# Mutating a minibinder against a cellobiose-specific PTS IIA component

The target was the cellobiose-specific IIA component of a Propionibacterium phosphotransferase system (PTS).

Target sequence: MPPSSTVWLMDDGRSGAPAGASSQPDNPTSELSTFSFRIIALAGEAHSLAVQSIRASQHSDFAEAGTLLERAEARLTDCHEVQTEALTAHARGEQLPVDILLIHAQDHLSMASTMIEDAQVFLDIYRRLATSPANPIPLEE

Starting minibinder: LDPIFLGYFLGDVAQAADPEDRPEVARLSAELLRVVAEGGDPKEMERLIYELHNAAIIRRAARKQ

Predicted starting complex, target first:
Amino acid sequence: MPPSSTVWLMDDGRSGAPAGASSQPDNPTSELSTFSFRIIALAGEAHSLAVQSIRASQHSDFAEAGTLLERAEARLTDCHEVQTEALTAHARGEQLPVDILLIHAQDHLSMASTMIEDAQVFLDIYRRLATSPANPIPLEE
Amino acid sequence: LDPIFLGYFLGDVAQAADPEDRPEVARLSAELLRVVAEGGDPKEMERLIYELHNAAIIRRAARKQ
Repeated sequence: MPPSSTVWLMDDGRSGAPAGASSQPDNPTSELSTFSFRIIALAGEAHSLAVQSIRASQHSDFAEAGTLLERAEARLTDCHEVQTEALTAHARGEQLPVDILLIHAQDHLSMASTMIEDAQVFLDIYRRLATSPANPIPLEE
Repeated sequence: LDPIFLGYFLGDVAQAADPEDRPEVARLSAELLRVVAEGGDPKEMERLIYELHNAAIIRRAARKQ
């Protein structure tokens, strides 16, 4: 079922589902862990796409590199939306403890954001090198 | 409001913003930090968090289209 994205705001709407078996006991910390896992997953996708974009740039496949970078940026935008939802809930006074998993998730978001910025720079550099009439010096990393 | 979580958010939106939006993002960040330091009215904090998100994330995404 694609609509059930929140582990404990709403059960999947299925009758008779063993709530205790599919989610942890009624513990508020499981909702914040859900934000953290979503951030980690989205940031991981964004980071992977950005790395693939850099590799495409190294092979002069600039149309593919641009497409991969756009997809990476879309995943990072989704990641920022999850971060904002979590911070807003925290600011409203919802008792969502900030734990090591959430901090780790924030580090993943920051690393993905930086990789995307670097991927854009590498795309620009490799594109210029490929069209330069001078003696270009290829960067193979 | 947890200062570590807030710090990650403020750093992330500052990094995400297009250069033309960075002065507004900086001003809103300073205002949010001031509101938090003055006792943190939850409605003001929530408003400023969404204004930062809009200025840094939504506007950038909209310009891409």

All structures and changes in binding described here were computed, and none was measured.

## Asp12→Asn and Ala61→Arg

For the Asp12→Asn, Ala61→Arg variant, the predicted strength of binding grew. In the binder's first helix, Asn12 kept the aspartate's hydrogen bonds to target Gln83 and Ser110 while shedding its charge. In the third helix, Arg61 reached target Ala74, where the short alanine had made no lasting contact. Either mutation could have helped, and both entered the parent sequence, the best design so far.

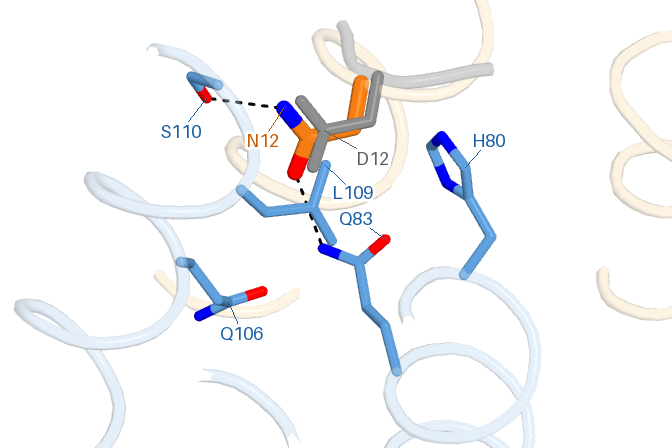
Binder Asp12→Asn beside target Gln83, Leu109 and Ser110, with the old side chain gray, the new one orange and target residues blue. Throughout, dashed lines are the polar contacts of just the one model drawn; the text goes by what most predictions agree on, which may be fewer bonds.

## Leu1→Asn and Arg61→Lys

With Leu1→Asn and Arg61→Lys, predicted binding deteriorated relative to the parent sequence. At the binder's N-terminus, leucine had rested against target Ala91, whereas the polar asparagine only grazed His90. Lys61 gave up the contact with target Ala74 and merely brushed Thr77. Both sites loosened, so neither could be singled out.

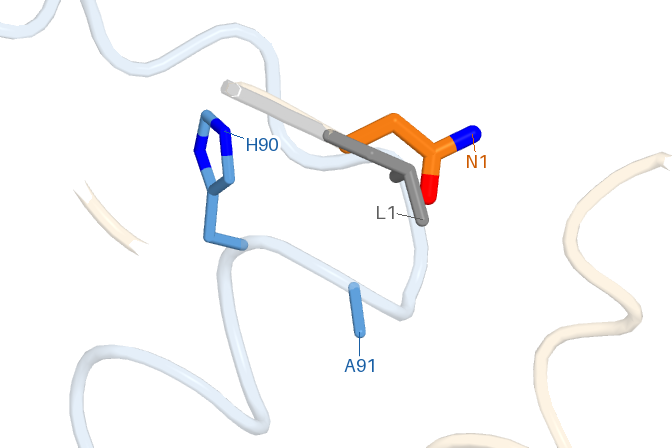
Binder Leu1→Asn near target His90 and Ala91.

## Pro3→Glu and Tyr50→Lys

With Pro3→Glu and Tyr50→Lys installed, the design was predicted to be a superior binder, and both were kept. Neither residue at binder position 3 held a contact with the target. In the third helix, Tyr50 had covered target Thr84 and Thr88, while lysine scarcely reached Thr88. The contacts did not explain the gain, but the aromatic ring was evidently dispensable.

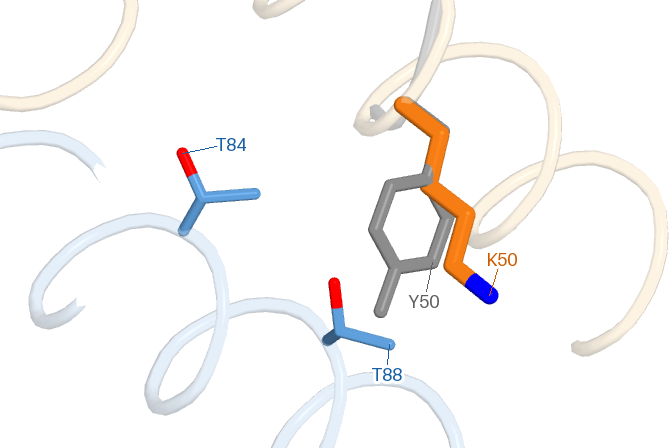
Binder Tyr50→Lys near target Thr84 and Thr88.

## Pro42→Leu and Ile49→Leu

Relative to the parent sequence, the Pro42→Leu, Ile49→Leu variant was predicted to bind far worse, and its position on the target became uncertain. In the binder's third helix, Pro42 had skimmed target Ala91 and Ile49 had leaned on Leu87. Losing proline's rigidity or moving isoleucine's branch point may have disturbed the fit, but no reliable structure was available to check.

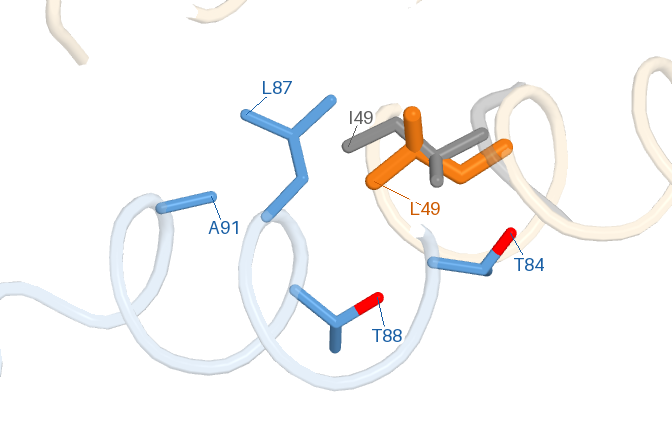
Binder Ile49→Leu with target Thr84, Leu87, Thr88 and Ala91.

## Phe5→Leu and Phe9→Gln

Carrying Phe5→Leu and Phe9→Gln, the design was modelled as a weaker binder than the parent sequence. In the first helix, Phe5 had filled a largely hydrophobic patch formed by target Ala86, Leu87, His90, Leu96, Val98, Leu102 and Gln106. Leucine held only the part around Val98, Leu102 and Gln106, and added Ile103. Binder Asp2 also lost hold of target His90.

Phe9 had lain against target Gln83, Thr84 and Leu87. Its replacement hydrogen-bonded to Gln83, and binder Asn12 gained bonds to target Gln106, but these apparently could not make up for the lost aromatic surface.

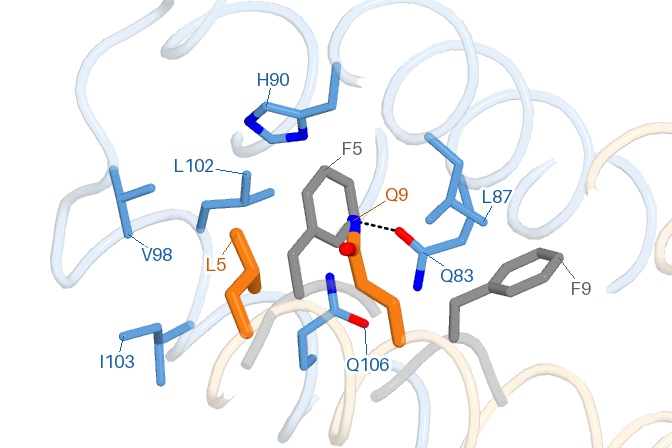
Binder Phe5→Leu and Phe9→Gln among target Gln83, Leu87, His90, Val98, Leu102, Ile103 and Gln106.

## Leu1→Tyr and Gln15→Thr

According to the model, Leu1→Tyr with Gln15→Thr greatly diminished binding, leaving no dependable placement on the target. Binder Leu1 had nestled against target Leu87, His90 and Ala91, while Gln15, in the first helix, had hydrogen-bonded to Thr114 and touched Glu117. Tyrosine may have been too bulky for the first site, or threonine too short for the second.

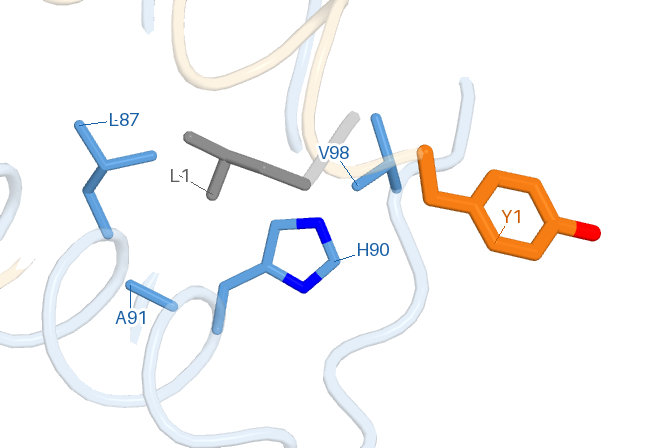
Binder Leu1→Tyr, laid onto the parent's pose, near target Leu87, His90, Ala91 and Val98.

## Phe5→Leu and Arg27→Ala

For the Phe5→Leu, Arg27→Ala variant, the computed strength of binding shrank. Binder Leu5 retained target His90, Val98 and Leu102 but lost Ala86, Leu87, Leu96 and Gln106. Position 27, in the binder's second helix, stayed clear of the target throughout. An indirect effect there remained possible, but the simpler inference was that leucine was too small for the patch.

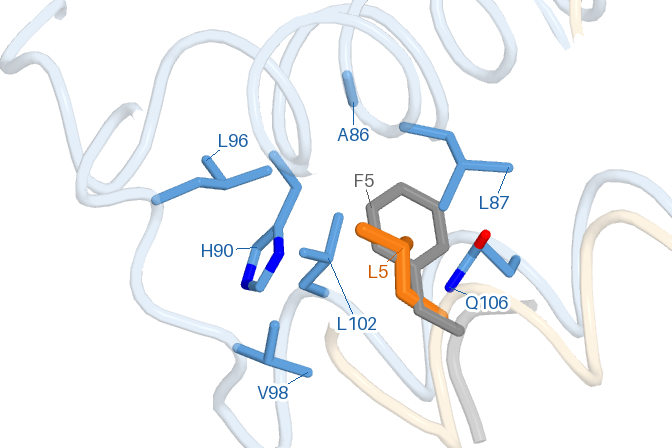
Binder Phe5→Leu amid target Ala86, Leu87, His90, Leu96, Val98, Leu102 and Gln106.

## Leu1→Gln and Phe5→Asp

With Leu1→Gln and Phe5→Asp, predicted binding deteriorated sharply, and the binder could not be placed with confidence. Both mutations put polar groups where hydrophobic side chains had met target Leu87 and His90. A carboxylate is costly to strip of water, making Asp5 a plausible cause, although Gln1 could have contributed.

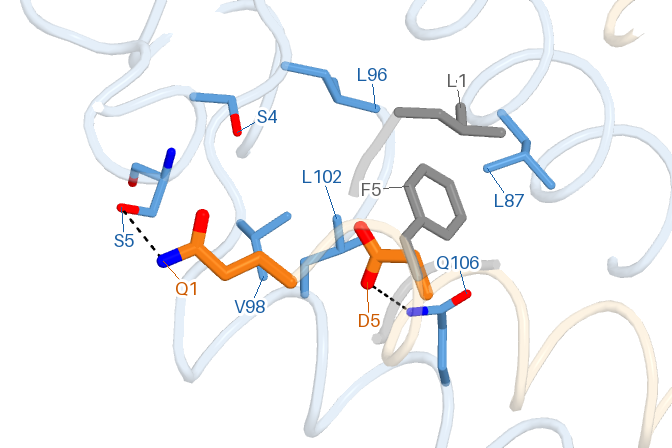
Binder Phe5→Asp and Leu1→Gln with target Ser4, Ser5, Leu87, Leu96, Val98, Leu102 and Gln106.

## Asp2→Glu and Ile57→Glu

With Asp2→Glu and Ile57→Glu installed, the design was expected to be a far inferior binder. Asp2, in the binder's N-terminal loop, had made a backbone hydrogen bond to target His90 and touched Val98. Glutamate kept only a contact with His90, and binder Leu1 and Phe5 slipped off that histidine. In the third helix, Glu57 traded isoleucine's packing against target Thr77 and His80 for a hydrogen bond to His80. Either end of the interface could have caused the loss.

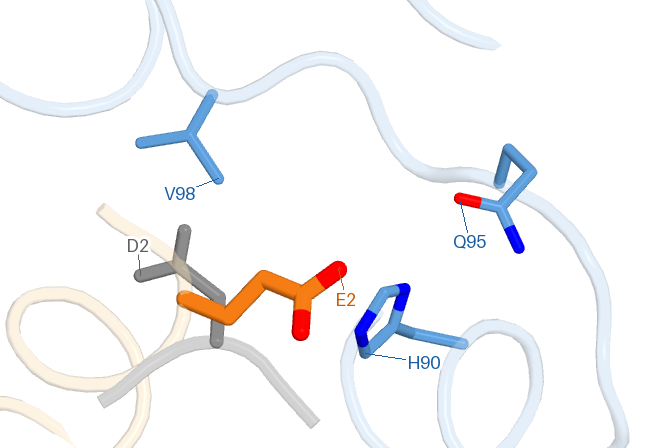
Binder Asp2→Glu near target His90, Gln95 and Val98.

## Asp2→Tyr and Gln15→His

Relative to the parent sequence, the Asp2→Tyr, Gln15→His variant was computed to bind much worse. Binder Tyr2 hydrogen-bonded to the backbone of target Leu87 and gave up the bond to His90, while binder Leu1 shifted from target His90 and Ala91 to Val98. The large ring seemed to have rearranged the N-terminus. Binder His15 also bonded to target Glu117 in place of Thr114, which may have added to the cost.

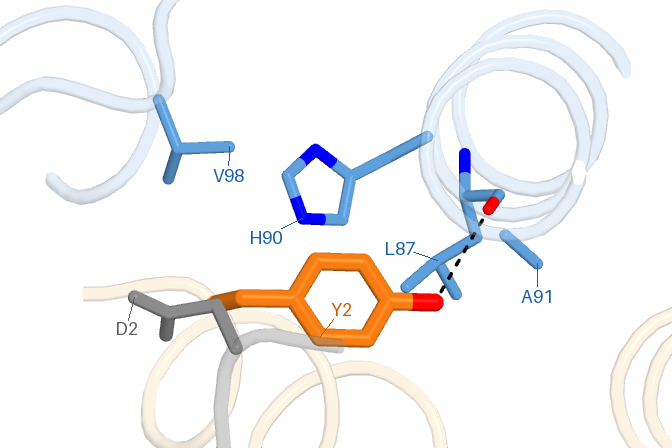
Binder Asp2→Tyr among target Leu87, His90, Ala91 and Val98.

## Glu46→Pro

Carrying Glu46→Pro, the design was predicted to bind about as well as the parent sequence, which was retained. In the binder's third helix, Glu46 had touched target Thr88 and formed a salt bridge with Arg92. Proline sat against Ala91 and Arg92, while binder Met45 lost Ala91. The salt bridge thus appeared dispensable, perhaps because the new packing compensated.

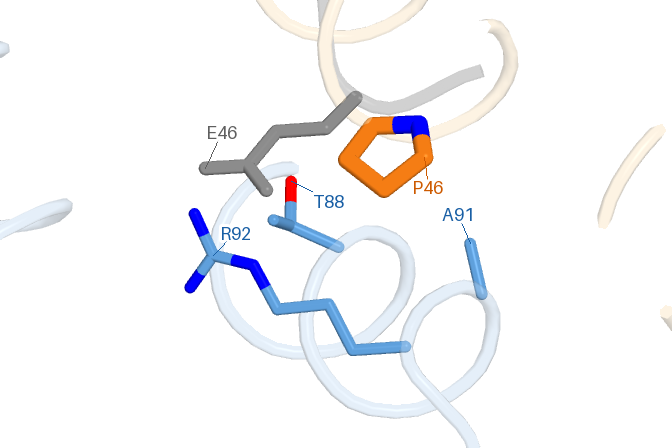
Binder Glu46→Pro beside target Thr88, Ala91 and Arg92.

## Leu1→Met and Glu46→Asp

From the modelling, Leu1→Met with Glu46→Asp likely diminished binding. Binder Met1 preserved leucine's contacts with target Leu87, His90 and Ala91. The shorter Asp46 hardly reached target Thr88 or Arg92, and binder Arg61 lost Thr77. Since proline had been tolerated at position 46, lost packing was a likelier explanation than the missing salt bridge alone, though methionine could not be cleared.

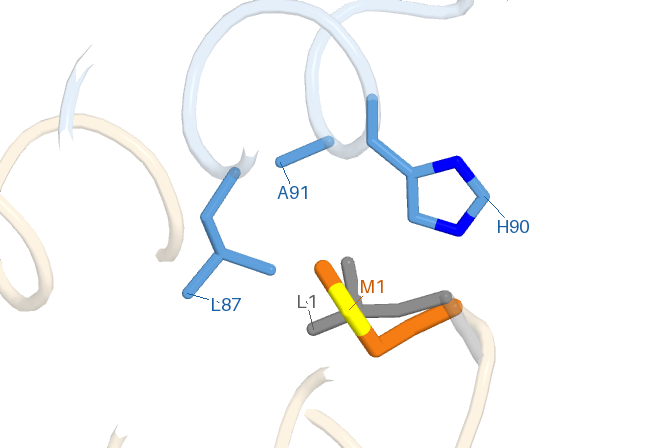
Binder Leu1→Met near target Leu87, His90 and Ala91, with the old binder laid onto the new pose.

## Asn12→Asp and Ile57→Phe

For the Asn12→Asp, Ile57→Phe variant, the modelled strength of binding fell. Binder Asp12 still bonded to target Gln83 and Ser110 but no longer rested on Leu109, and Phe57 kept target His80 but lost Thr77. Binder Phe5, Tyr8 and Phe9 also shed contacts. Together with the first variant, this suggested a preference for a neutral amide at position 12 without isolating it.

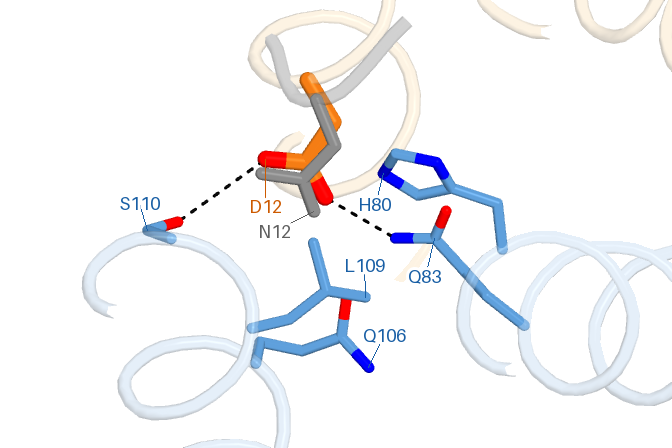
Binder Asn12→Asp among target His80, Gln83, Gln106, Leu109 and Ser110.

## Gln15→Arg

With Gln15→Arg alone, predicted binding deteriorated. Binder Gln15 had engaged target Thr114 and Glu117, whereas arginine hydrogen-bonded to Ser110 and formed no salt bridge with Glu117. Binder Phe5 lost target His90, and Tyr8 lost its packing against Asp107. In this setting, the longer side chain apparently unsettled the first helix without finding a partner for its charge.

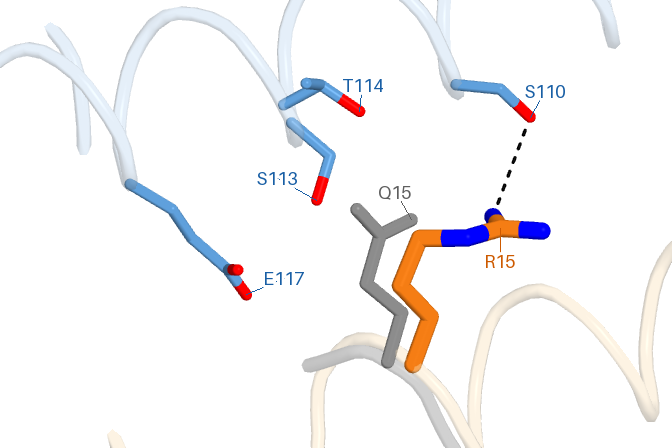
Binder Gln15→Arg near target Ser110, Ser113, Thr114 and Glu117.

## Tyr8→Lys

With Tyr8→Lys installed, the design was predicted to be a better binder and became the parent sequence. In the first helix, Tyr8 had lain across target Ile103, Gln106 and Asp107, hydrogen-bonding to the aspartate. Lysine kept Gln106 and formed a salt bridge with Asp107, a charge pairing that plausibly outweighed the lost ring. Nearby, binder Gln15 took over the bond to target Ser110 from Asn12.

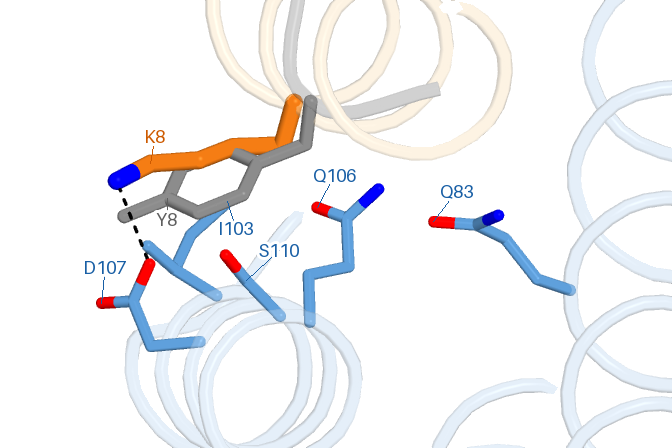
Binder Tyr8→Lys among target Gln83, Ile103, Gln106, Asp107 and Ser110.

## Val13→Thr and Gln15→Arg

Relative to the parent sequence, the Val13→Thr, Gln15→Arg variant was predicted to bind better, and both mutations were carried forward. Binder Thr13 only brushed target His80, as valine had, along with Gln83. Arg15 kept glutamine's contacts with target Ser110, Ser113 and Thr114, adding a bond to the Ser110 backbone and a salt bridge with Glu117. Binder Lys8 also gained target Ile103.

Arginine had been unfavorable at this position when Tyr8 and Val13 were present. Lys8, Thr13 or both may have let it reach Glu117, so its value seemed to depend on its neighbors.

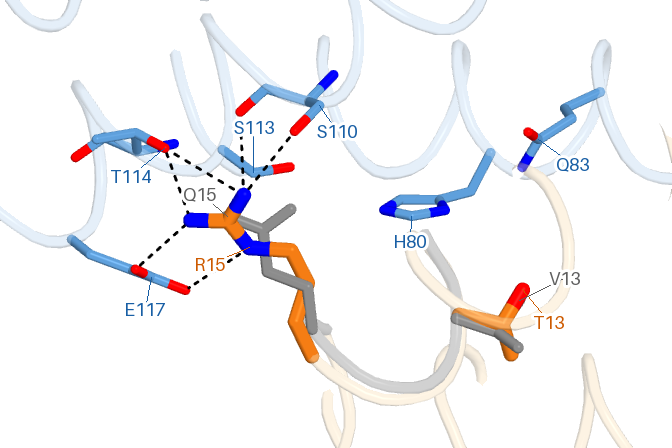
Binder Gln15→Arg and Val13→Thr with target His80, Gln83, Ser110, Ser113, Thr114 and Glu117.

## Asp2→Val and Arg61→His

Carrying Asp2→Val and Arg61→His, the design was computed to bind much like the parent sequence, which stayed unchanged. Binder Val2 still touched target His90 and Val98 without the backbone hydrogen bond, and Leu1 and Phe5 lost His90. Binder His61 only skimmed target Thr77, against which arginine had rested. Unless the mutations offset each other, none of these contacts was essential, and compactness may have mattered more than charge at position 2.

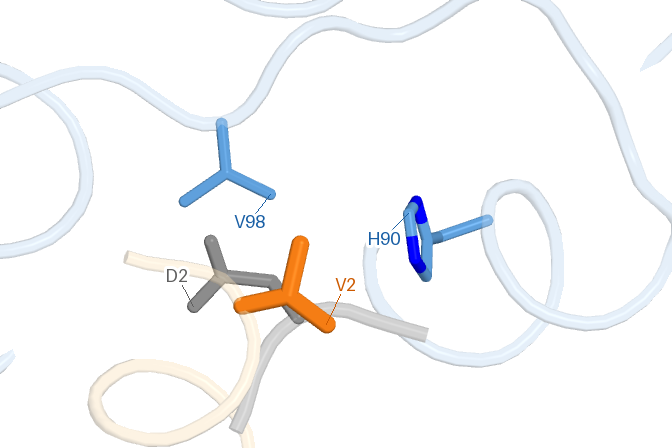
Binder Asp2→Val beside target His90 and Val98.

## The final design and the target's preferences

The best design overall was the Val13→Thr, Gln15→Arg variant, which also inherited Pro3→Glu, Tyr8→Lys, Asp12→Asn, Tyr50→Lys and Ala61→Arg. It had a confidently modelled interface and was predicted to bind far better than the starting minibinder.

Final sequence: LDEIFLGKFLGNTARAADPEDRPEVARLSAELLRVVAEGGDPKEMERLIKELHNAAIIRRRARKQ

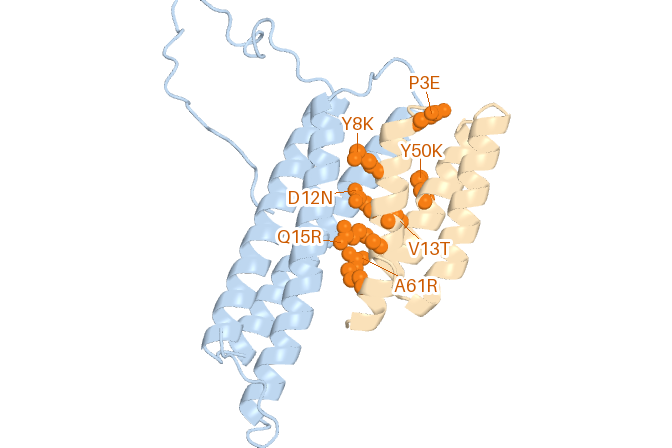
The final complex, with the target pale blue, the binder pale orange and the side chains that differ from the start as orange spheres.

The predictions favored a hydrophobic anchor, with binder Phe5 spanning target Leu87, His90, Val98 and Leu102, and with Leu1, Phe9 and Ile49 around it. Further along the first helix they favored matched polar side chains: Lys8 for target Asp107, a neutral Asn12 for Gln83, and Arg15 for Glu117, the last only alongside Lys8 and Thr13. In the third helix, Ile57 remained against target His80, as did His53, which was never mutated. Positions 46, 50 and 61 appeared more forgiving.

The predictions argued against a smaller or charged residue at binder position 5, a long or bulky one at position 2, and replacement of Leu1, Ile49 or Ile57, although all of these were tried only in paired mutations. They also disfavored variants that traded close packing for a new hydrogen bond, and supported added charge most clearly where it reached an opposite charge on the target.